The target is a helix-turn-helix protein from an unclassified Pedobacter, and the sequence below may be one domain of it. Folds of this type are best known for binding DNA. The binder is a nanobody, a single antibody domain that reaches its target mostly through three loops, CDR1 to CDR3. Nothing here has been tested at the bench: the structures and every effect on binding are model predictions.

Target sequence: MDAKRIVAGNVKKYRLALGLSLRKFATISDCELSQITRIENGEVNTTVNTIFKLANALGIKPAQLLEE

Starting nanobody: EVQLVESGGGLVQPGGSLRLSCAASGVTSSTNVMGWFRQAPGKGREFVATHLRTRTFSRTNYADSVKGRFTISRDNAGNSVYLQMNSLRAEDTAVYYCLFAEQDTSDPAIVYEYWGQGTQVTVSS

This is the structural model for those sequences.
């Protein structure tokens, strides 16, 4: 299982569950819109710091972004 | 393919109540999101409420504008979601759309989003 693909789907799933647009999510996570888009497309080998930042914005534990 | 059937909309006076229902068929994953968004005339689609279900937990989320008035719930099988709308106000007038989202079984980066046809809720004195 490709870790980039797992993170991509989880980020999108949790974002949708909060009713957040890509633009709003980029704002609250302090990430560029293009970065969020590429992460959700499974194109980015996301750093540990970024995973923690995204999880914090989503109100979840970082481990939940890595869950299969 | 997931299909969604919405019901429960209608005309109600301010302060009244309505209960929306959405039934999903063709669900393939136990990890999914169900919920409601709404769209008033001339406005964009707005988040209302969701129920997230994962392998290990579940969580409900509400827009600030509906907290305390709306309650989202799911049936025991998890294939239907309900929105109890109490203390309705004129600003709640919109077409309410059911959302269902689930990850592809082979590629977790692919998240399918399905939307219902919409049900009209009108709050008018």
């Amino acid at each position: 299982m490709d870790a980039k693909r797992i993170v991509a789907g989880n980020v999108k799933k949790y974002r949708l569950a909060l009713g957040l647009s890509l633009r709003k999510f980029a704002t609250i996570s302090d990430c560029e819109l293009s970065q969020i888009t590429r992460i959700e497309n499974g194109e980015v080998n996301t750093t540990v710091n970024t995973i923690f930042k995204l999880a914090n914005a989503l109100g979840i534990k970082p481990a939940q972004l890595l869950e299969e | 393919e997931v299909q969604l059937v919405e019901s429960g909309g209608g005309l109600v006076q301010p302060g009244g109540s309505l209960r929306l229902s959405c039934a999903a068929s063709g669900v393939t994953s136990s990890t999914n999101v169900m919920g409601w968004f709404r769209q008033a005339p001339g406005k964009g689609r707005e988040f209302v409420a969701t129920h997230l279900r994962t392998r290990t937990f579940s969580r409900t989320n509400y827009a600030d504008s509906v907290k305390g008035r709306f309650t989202i719930s799911r049936d025991n099988a998890g294939n239907s979601v309900y929105l109890q709308m109490n203390s309705l106000r004129a600003e709640d007038t919109a077409v309410y759309y059911c959302l269902f989202a689930e990850q592809d079984t082979s590629d977790p980066a692919i998240v399918y989003e399905y939307w219902g046809q919409g049900t009209q809720v009108t709050v008018s004195s």

Numbering runs straight along each chain as shown, not by an antibody scheme. The site is mostly helical, running from Arg5 to Leu18 of the target, with Gln64 alongside. Loop residues Met1, Gly19, Gly59, Ile60, Glu67 and Glu68 fill in the edges. So there is a nonpolar strip (Ile6, Ala17, Leu18), a basic group (Arg5, Lys12, Lys13) and an acidic tail end (Glu67, Glu68). Each step below is compared with the incumbent, the best design so far.

Step 1: R59Y

Arg59 sits in the binder's CDR2, and its side chain hydrogen-bonds to the backbone of the target's Gly59. The swap puts a tyrosine there.

Predicted binding is much weaker, so the starting design remains the incumbent. The model finds no reliable placement for Tyr59. A bulky aromatic ring may simply be hard to fit here, though the contacts don't settle it.

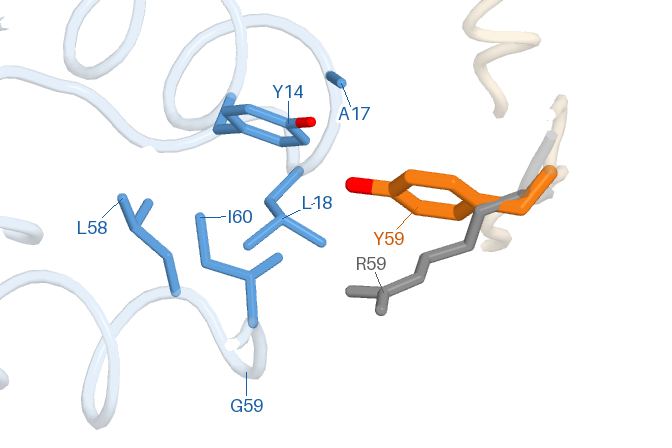
R59Y in close-up, with the old side chain in gray, the new one in orange and target residues, including Leu58, Gly59 and Ile60, in blue. These views use one predicted model apiece and draw its polar contacts as dashes; the discussion ignores those that don't recur across predictions.

Step 2: F57L

Phe57, also in CDR2, lies against Tyr14 and Gln64 of the target. Leucine is still nonpolar but smaller, and it has no ring.

Predicted binding is essentially unchanged, and the incumbent stays. Leu57 keeps Tyr14 but loses Gln64, while the binder's Thr56 gains a hydrogen bond to the target's Glu67. The gain may offset the loss.

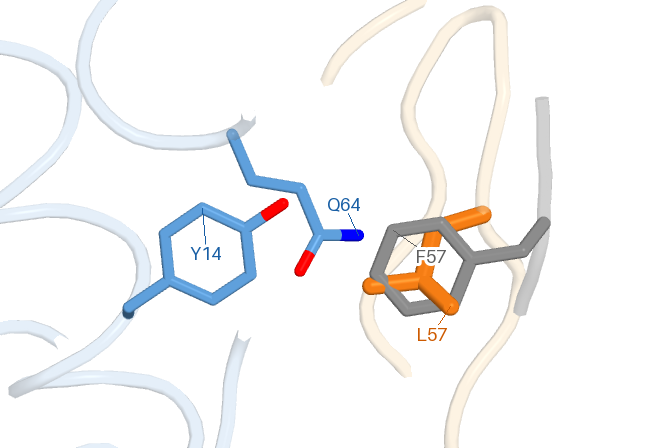
F57L in close-up, with Tyr14 and Gln64 of the target.

Step 3: P108D

Pro108 is in CDR3, in contact with Met1, Arg5 and Ile6 of the target. Aspartate brings a negative charge close to a basic residue, Arg5.

The swap is expected to reduce affinity sharply, and it is not carried forward. Asp108 has no dependable modelled position, so no new salt bridge can be claimed. A likely reason is that a charged side chain is a poor substitute for proline beside Met1 and Ile6.

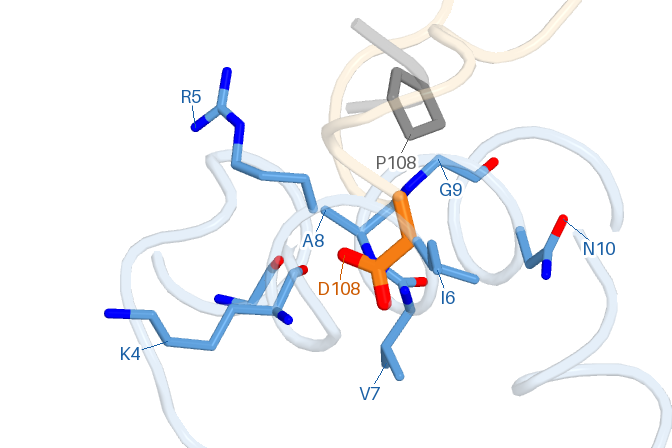
P108D, laid onto the earlier design's pose, with Arg5, Ile6 and nearby target residues.

Step 4: F57W

Position 57 comes up again, still holding the Phe that touches Tyr14 and Gln64. Tryptophan is larger, and it can hydrogen-bond where Phe cannot.

Predicted binding is improved, and the design with Trp57 becomes the incumbent. Trp57 keeps both contacts and adds a hydrogen bond to Glu67. Gln103 of the binder now also touches Lys13, while Arg55 gives up its salt bridge with Glu67. The larger, partly polar ring probably makes better use of this mixed surface.

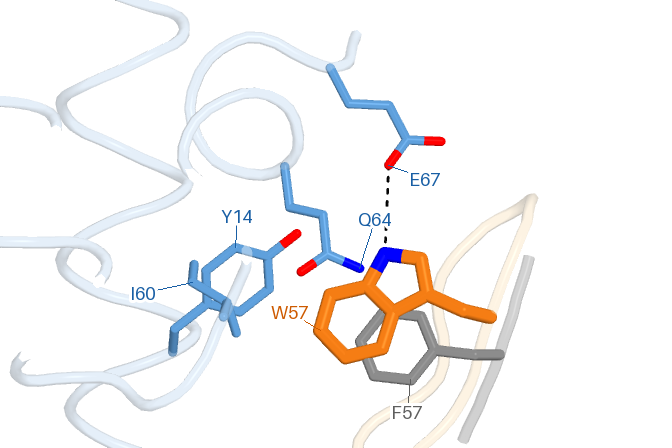
F57W in close-up, with Tyr14, Ile60, Gln64 and Glu67 of the target.

Step 5: V33A

Val33 in CDR1 rests on the target's Ala17. Alanine keeps the nonpolar character but trims the side chain.

Predicted binding is far weaker, and the incumbent keeps its valine. Ala33 isn't placed with any confidence. The smaller side chain probably leaves too little nonpolar contact at Ala17.

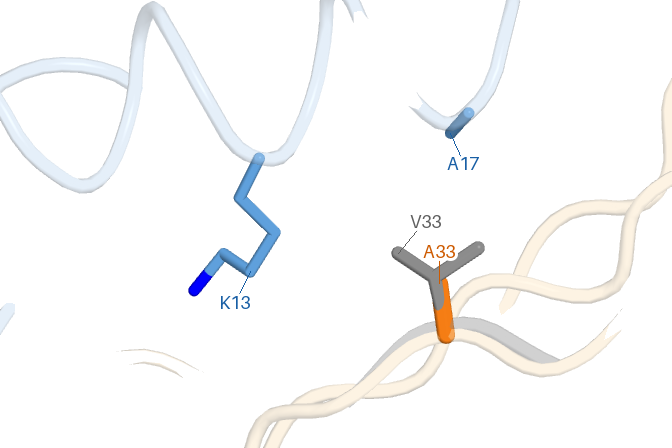
V33A, laid onto the earlier design's pose, with Lys13 and Ala17 of the target.

Step 6: A101V

Ala101 in CDR3 only just reaches the target's Leu16. Valine adds nonpolar bulk at the same spot.

This swap is expected to enhance affinity, and Val101 joins the incumbent. The new side chain makes full contact with Leu16. Nonpolar against nonpolar is a natural match, and the extra size is the likely source of the gain.

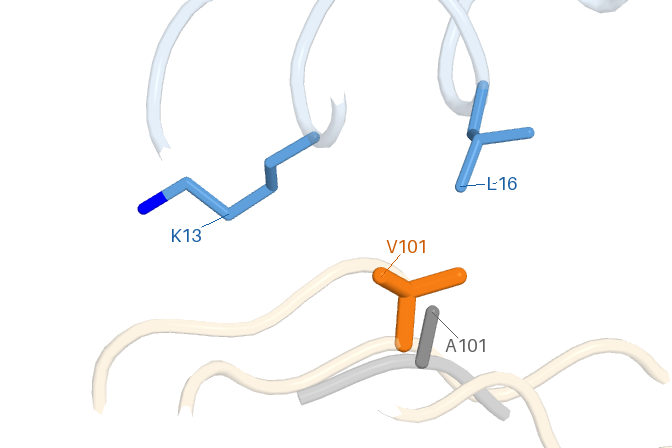
A101V in close-up, with Lys13 and Leu16 of the target.

Step 7: T31N and T54G

Two swaps arrive together. Thr31 in CDR1 is only marginally in contact with Lys13, and Thr54 in CDR2 is just as loosely placed near Tyr14 and Glu67. Asparagine goes in at 31 and glycine at 54.

Predicted binding is stronger, and both swaps are carried forward. Asn31 now hydrogen-bonds to the backbone of Glu68, and Gly54 stays only loosely near Glu67. Around them, Val33 reaches Tyr14, and Arg55 touches Glu67 and hydrogen-bonds to it through its own backbone. The new polar contact from Asn31 is a plausible contributor, but the pair can't be split from this result.

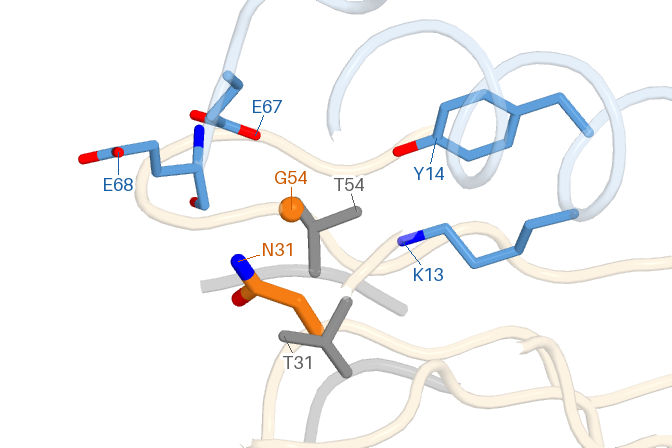
T31N and T54G in close-up, with Lys13, Tyr14, Glu67 and Glu68 of the target.

Step 8: V111S

Val111 in CDR3 lies against Gly9 and Lys12 of the target. Serine is smaller and polar.

Predicted binding is reduced by a wide margin, so Val111 stays in the incumbent. Ser111 still touches Lys12 but loses Gly9, and Arg55 loses its packing on Glu67. The lost nonpolar surface is the likeliest cause.

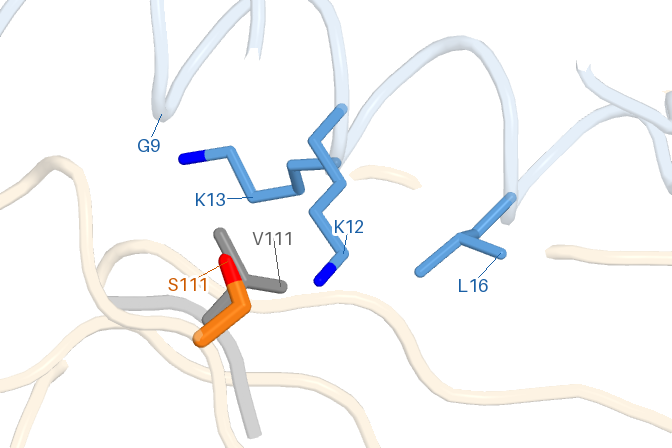
V111S in close-up, with Gly9, Lys12, Lys13 and Leu16 of the target.

Step 9: T50L and L99Y

Thr50 in CDR2 touches Ala17, and its side chain hydrogen-bonds to that residue's backbone. Leu99 in CDR3 is only lightly in contact with Leu16 and Ala17. They become leucine and tyrosine.

The pair is expected to reduce affinity greatly, and the incumbent stands. Leu50 reaches Ala17 and Leu18, and Tyr99 covers Leu16 and Ala17, so nonpolar contact actually grows there. But the Thr50 hydrogen bond is gone, and Val101 no longer packs on Leu16. Those losses may outweigh the gains, though neither swap can be blamed alone.

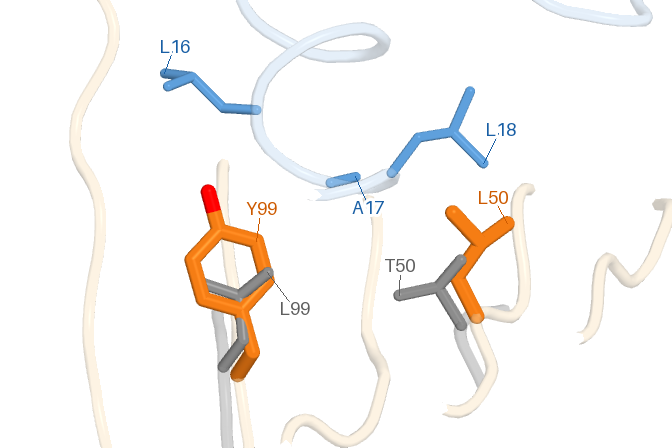
T50L and L99Y in close-up, with Leu16, Ala17 and Leu18 of the target.

Step 10: A109D and V111Y

Ala109 in CDR3 pairs backbone to backbone with the target's Arg5 and also packs on it. Val111 is the residue from step 8, against Gly9 and Lys12. Here they become aspartate and tyrosine.

Predicted binding is much weaker, and neither swap is kept. The model can't place either new side chain with confidence, so the contacts don't say which does the harm. Both replacements are much bulkier than the originals, which may be the trouble.

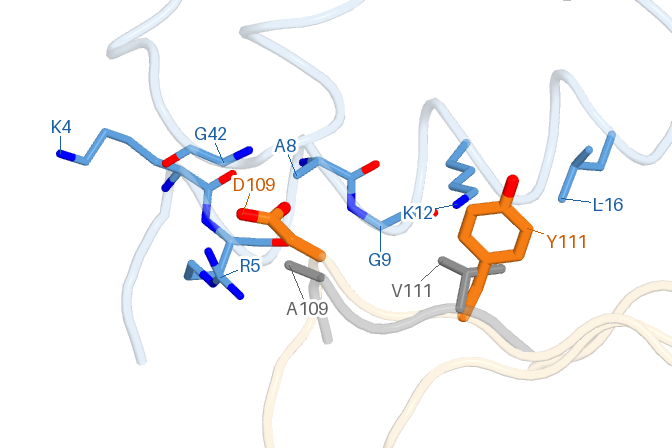
V111Y and A109D, laid onto the earlier design's pose, with Arg5, Gly9, Lys12 and nearby target residues.

Step 11: N31Q and R59E

Asn31 holds its hydrogen bond to the backbone of Glu68. Arg59 hydrogen-bonds to the backbone of Gly59 and packs on it. Glutamine is a longer version of asparagine, while glutamate reverses the charge at 59.

Predicted binding is unchanged, near enough, and the incumbent stays. Gln31 keeps the bond to Glu68, as its matching amide group would suggest. Glu59 makes only slight contact with Gly59, Ile60 and Gln64, so the arginine's contacts there may matter little.

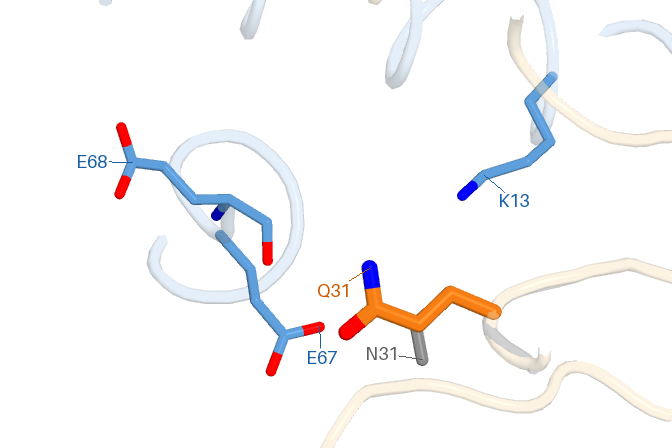
N31Q in close-up, with Lys13, Glu67 and Glu68 of the target.

Step 12: R55K

Arg55 in CDR2 packs on Glu67 and hydrogen-bonds to it through its own backbone. Lysine keeps the positive charge.

The swap makes no real difference to predicted binding, and Arg55 remains. Lys55 preserves both contacts and adds a side-chain hydrogen bond to the backbone of Glu68. Either basic residue seems to suit this acidic corner.

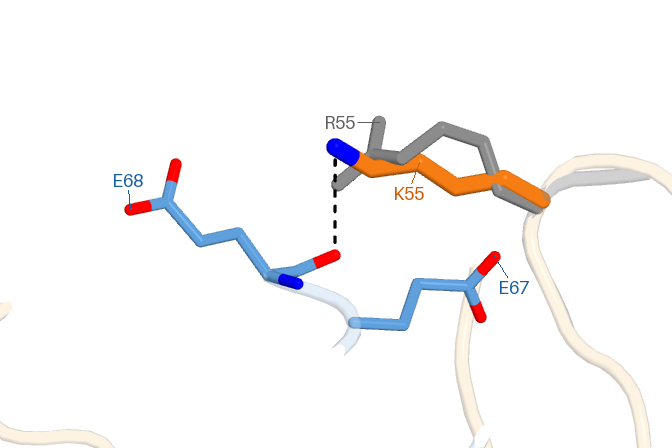
R55K in close-up, with Glu67 and Glu68 of the target.

Step 13: W57F and A109G

Trp57 touches Tyr14, Gln64 and Glu67, and hydrogen-bonds to Glu67. Ala109 pairs with Arg5 through its backbone and packs on it. This step returns Phe to 57 and puts glycine at 109.

Predicted binding is far weaker, and the incumbent is untouched. Phe57 keeps Tyr14 and Gln64 but not Glu67. Gly109 keeps the backbone pairing but loses the packing. Asn31 also loses its bond to Glu68. Less side-chain contact at both positions fits the drop, but the two effects can't be separated.

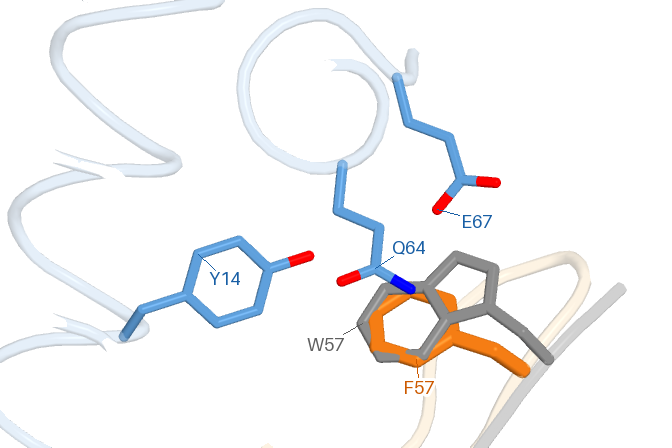
W57F in close-up, with Tyr14, Gln64 and Glu67 of the target.

Step 14: R59Y and P108R

Arg59 bonds to and packs on Gly59, and Pro108 covers Met1, Arg5 and Ile6. Tyrosine returns at 59, this time with arginine at 108.

The pair is expected to reduce affinity severely, and it is dropped. Tyr59 now settles against Ile60 and Gln64. Arg108 still touches Met1 and Ile6, but its charge sits close to Lys13, another positive residue. That repulsion may contribute, alongside whatever Tyr59 costs.

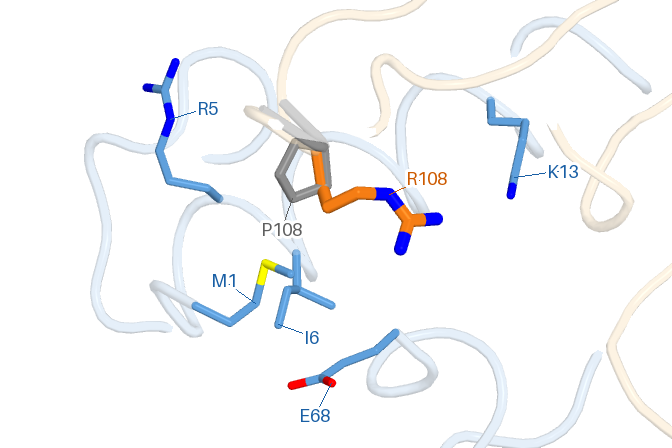
P108R in close-up, with Met1, Arg5, Ile6, Lys13 and Glu68 of the target.

Step 15: N31E and W57F

Asn31 and Trp57 are both in play, with their bonds to Glu68's backbone and to Glu67. Glutamate replaces the first and phenylalanine the second.

Predicted binding drops heavily, so the incumbent holds. Glu31 makes hardly any contact with Glu68, and Phe57 is left with Tyr14 alone. Arg55 also loses its contacts with Glu67. Placing a negative charge near Glu67 and Glu68 is a probable handicap, though Phe57 shares the suspicion.

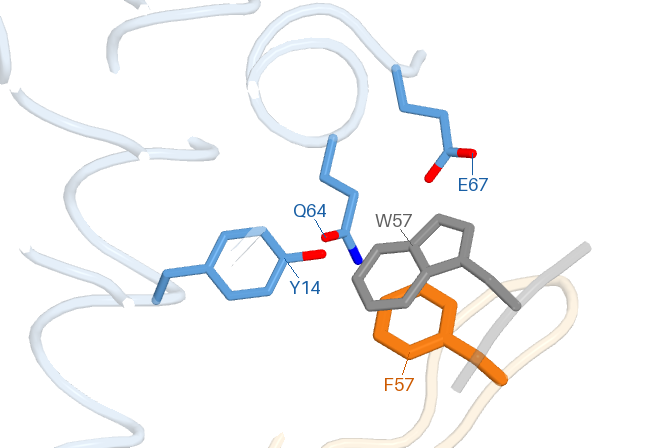
W57F in close-up, with Tyr14, Gln64 and Glu67 of the target.

Step 16: L52I and P108G

Leu52 in CDR2 lies on Tyr14, and Pro108 is still on Met1, Arg5 and Ile6. Isoleucine is a near twin of leucine, while glycine removes the side chain at 108.

Predicted binding is weaker, and the incumbent stays. Ile52 keeps Tyr14 and adds Ala17, but Gly108 has no lasting contact with the target. Asn31 loses its bond to Glu68 as well. The missing proline surface is the more likely cost, though the pairing leaves that unproven.

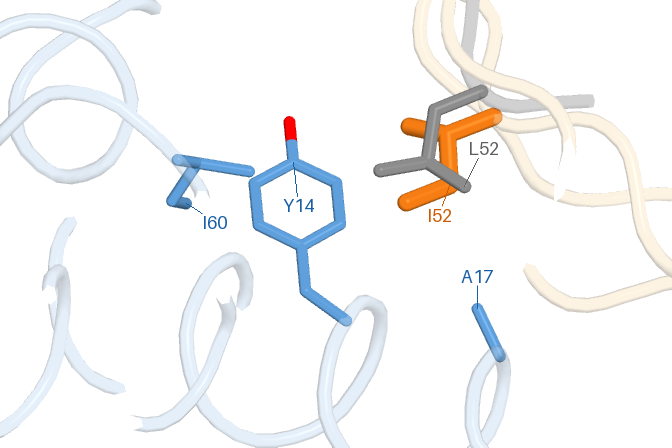
L52I in close-up, with Tyr14, Ala17 and Ile60 of the target.

Step 17: G54Y

Gly54 in CDR2 is only loosely near Glu67. Tyrosine adds a large ring and a hydroxyl group.

Predicted binding is strongly reduced, and Gly54 stays. Tyr54 does pack on Glu67 and hydrogen-bond to it. Meanwhile Asn31 loses its bond to Glu68, and Val33 loses Lys13 and Tyr14. The bulky side chain may gain its own contacts at its neighbours' expense.

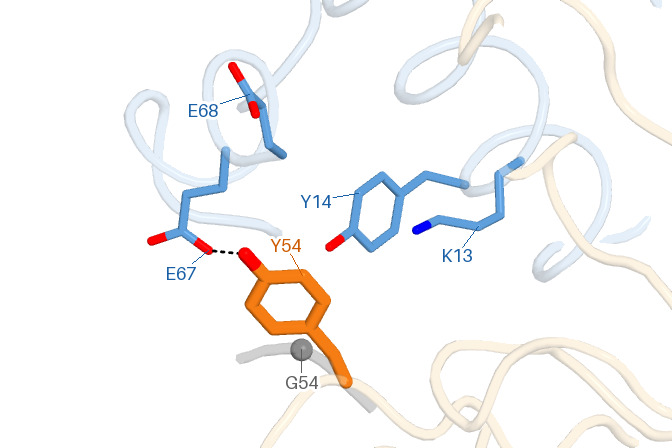
G54Y in close-up, with Lys13, Tyr14, Glu67 and Glu68 of the target.

Step 18: D107Y

Asp107 in CDR3 forms a salt bridge with the target's Arg5. Tyrosine is larger and carries no charge.

The swap is expected to reduce affinity by a large amount, and Asp107 is retained. Tyr107 has no trustworthy position in the model. Losing the negative charge opposite Arg5 is the simplest explanation.

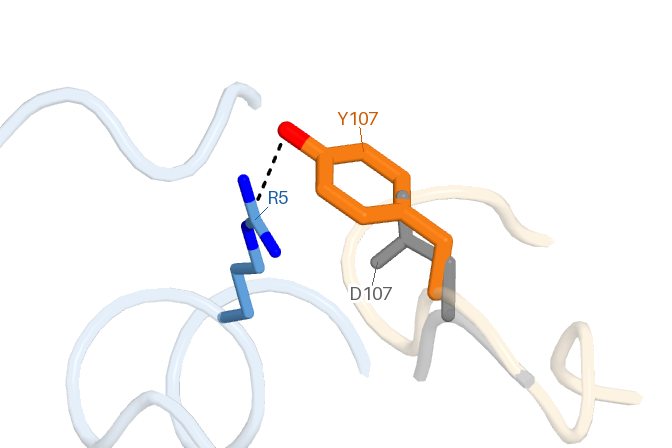
D107Y in close-up, with Arg5 of the target.

Step 19: P108E

Pro108 still covers Met1, Arg5 and Ile6. Glutamate offers a negative charge on a longer arm than the aspartate of step 3.

Predicted binding is much weaker again, and proline stays. Glu108 is not confidently placed either. As with aspartate, a charge probably sits badly beside Met1 and Ile6, even with Arg5 close by.

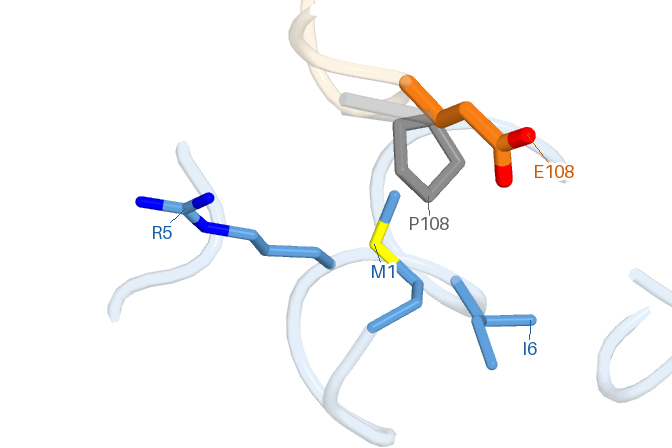
P108E in close-up, with Met1, Arg5 and Ile6 of the target.

Where it ends up

The best design overall is the incumbent from step 7, which carries F57W, A101V, T31N and T54G. Its predicted binding is far stronger than that of the starting nanobody.

Final sequence: EVQLVESGGGLVQPGGSLRLSCAASGVTSSNNVMGWFRQAPGKGREFVATHLRGRTWSRTNYADSVKGRFTISRDNAGNSVYLQMNSLRAEDTAVYYCLFVEQDTSDPAIVYEYWGQGTQVTVSS

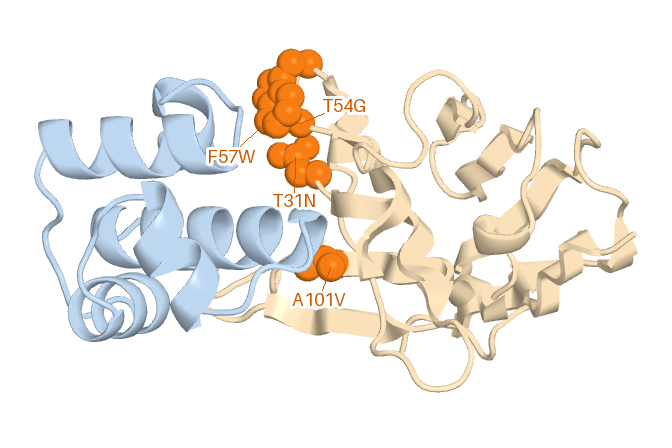
The whole final complex, target in pale blue and binder in pale orange, with the side chains that differ from the start as orange spheres.

What this target wants from a binder

The predictions favor a snug, mostly nonpolar CDR3 with one well-placed negative charge. Asp107 faces Arg5, and tyrosine does badly in its place. Pro108 covers Met1 and Ile6; Asp and Glu each fail there alone, and Arg and Gly come out behind in pairs. Val111 suits the surface at Gly9 and Lys12 better than serine, and Val101 suits Leu16 better than alanine. Ala109 looks worth keeping, but it was only changed alongside other residues.

In CDR1, the predictions favor valine over alanine at 33, against Ala17. At 31, an amide side chain (Asn or Gln) can bond to the backbone of Glu68, while glutamate looks unpromising there, on paired evidence only.

In CDR2, Trp57 is the best choice seen, reaching Tyr14, Gln64 and Glu67; Phe and Leu are about equal behind it. Position 55 accepts Arg or Lys near the acidic end. Position 54 does better small than as tyrosine, and position 59 tolerates Arg or Glu but not, it seems, Tyr. Thr50 is best left alone until it is tested singly.

What to avoid, then, is charge at 108, lost nonpolar bulk at 33 and 111, and large rings at 54, 59 and 107. A new contact is no guarantee either: Tyr54 gains two with Glu67, and the design is still predicted to bind far less well.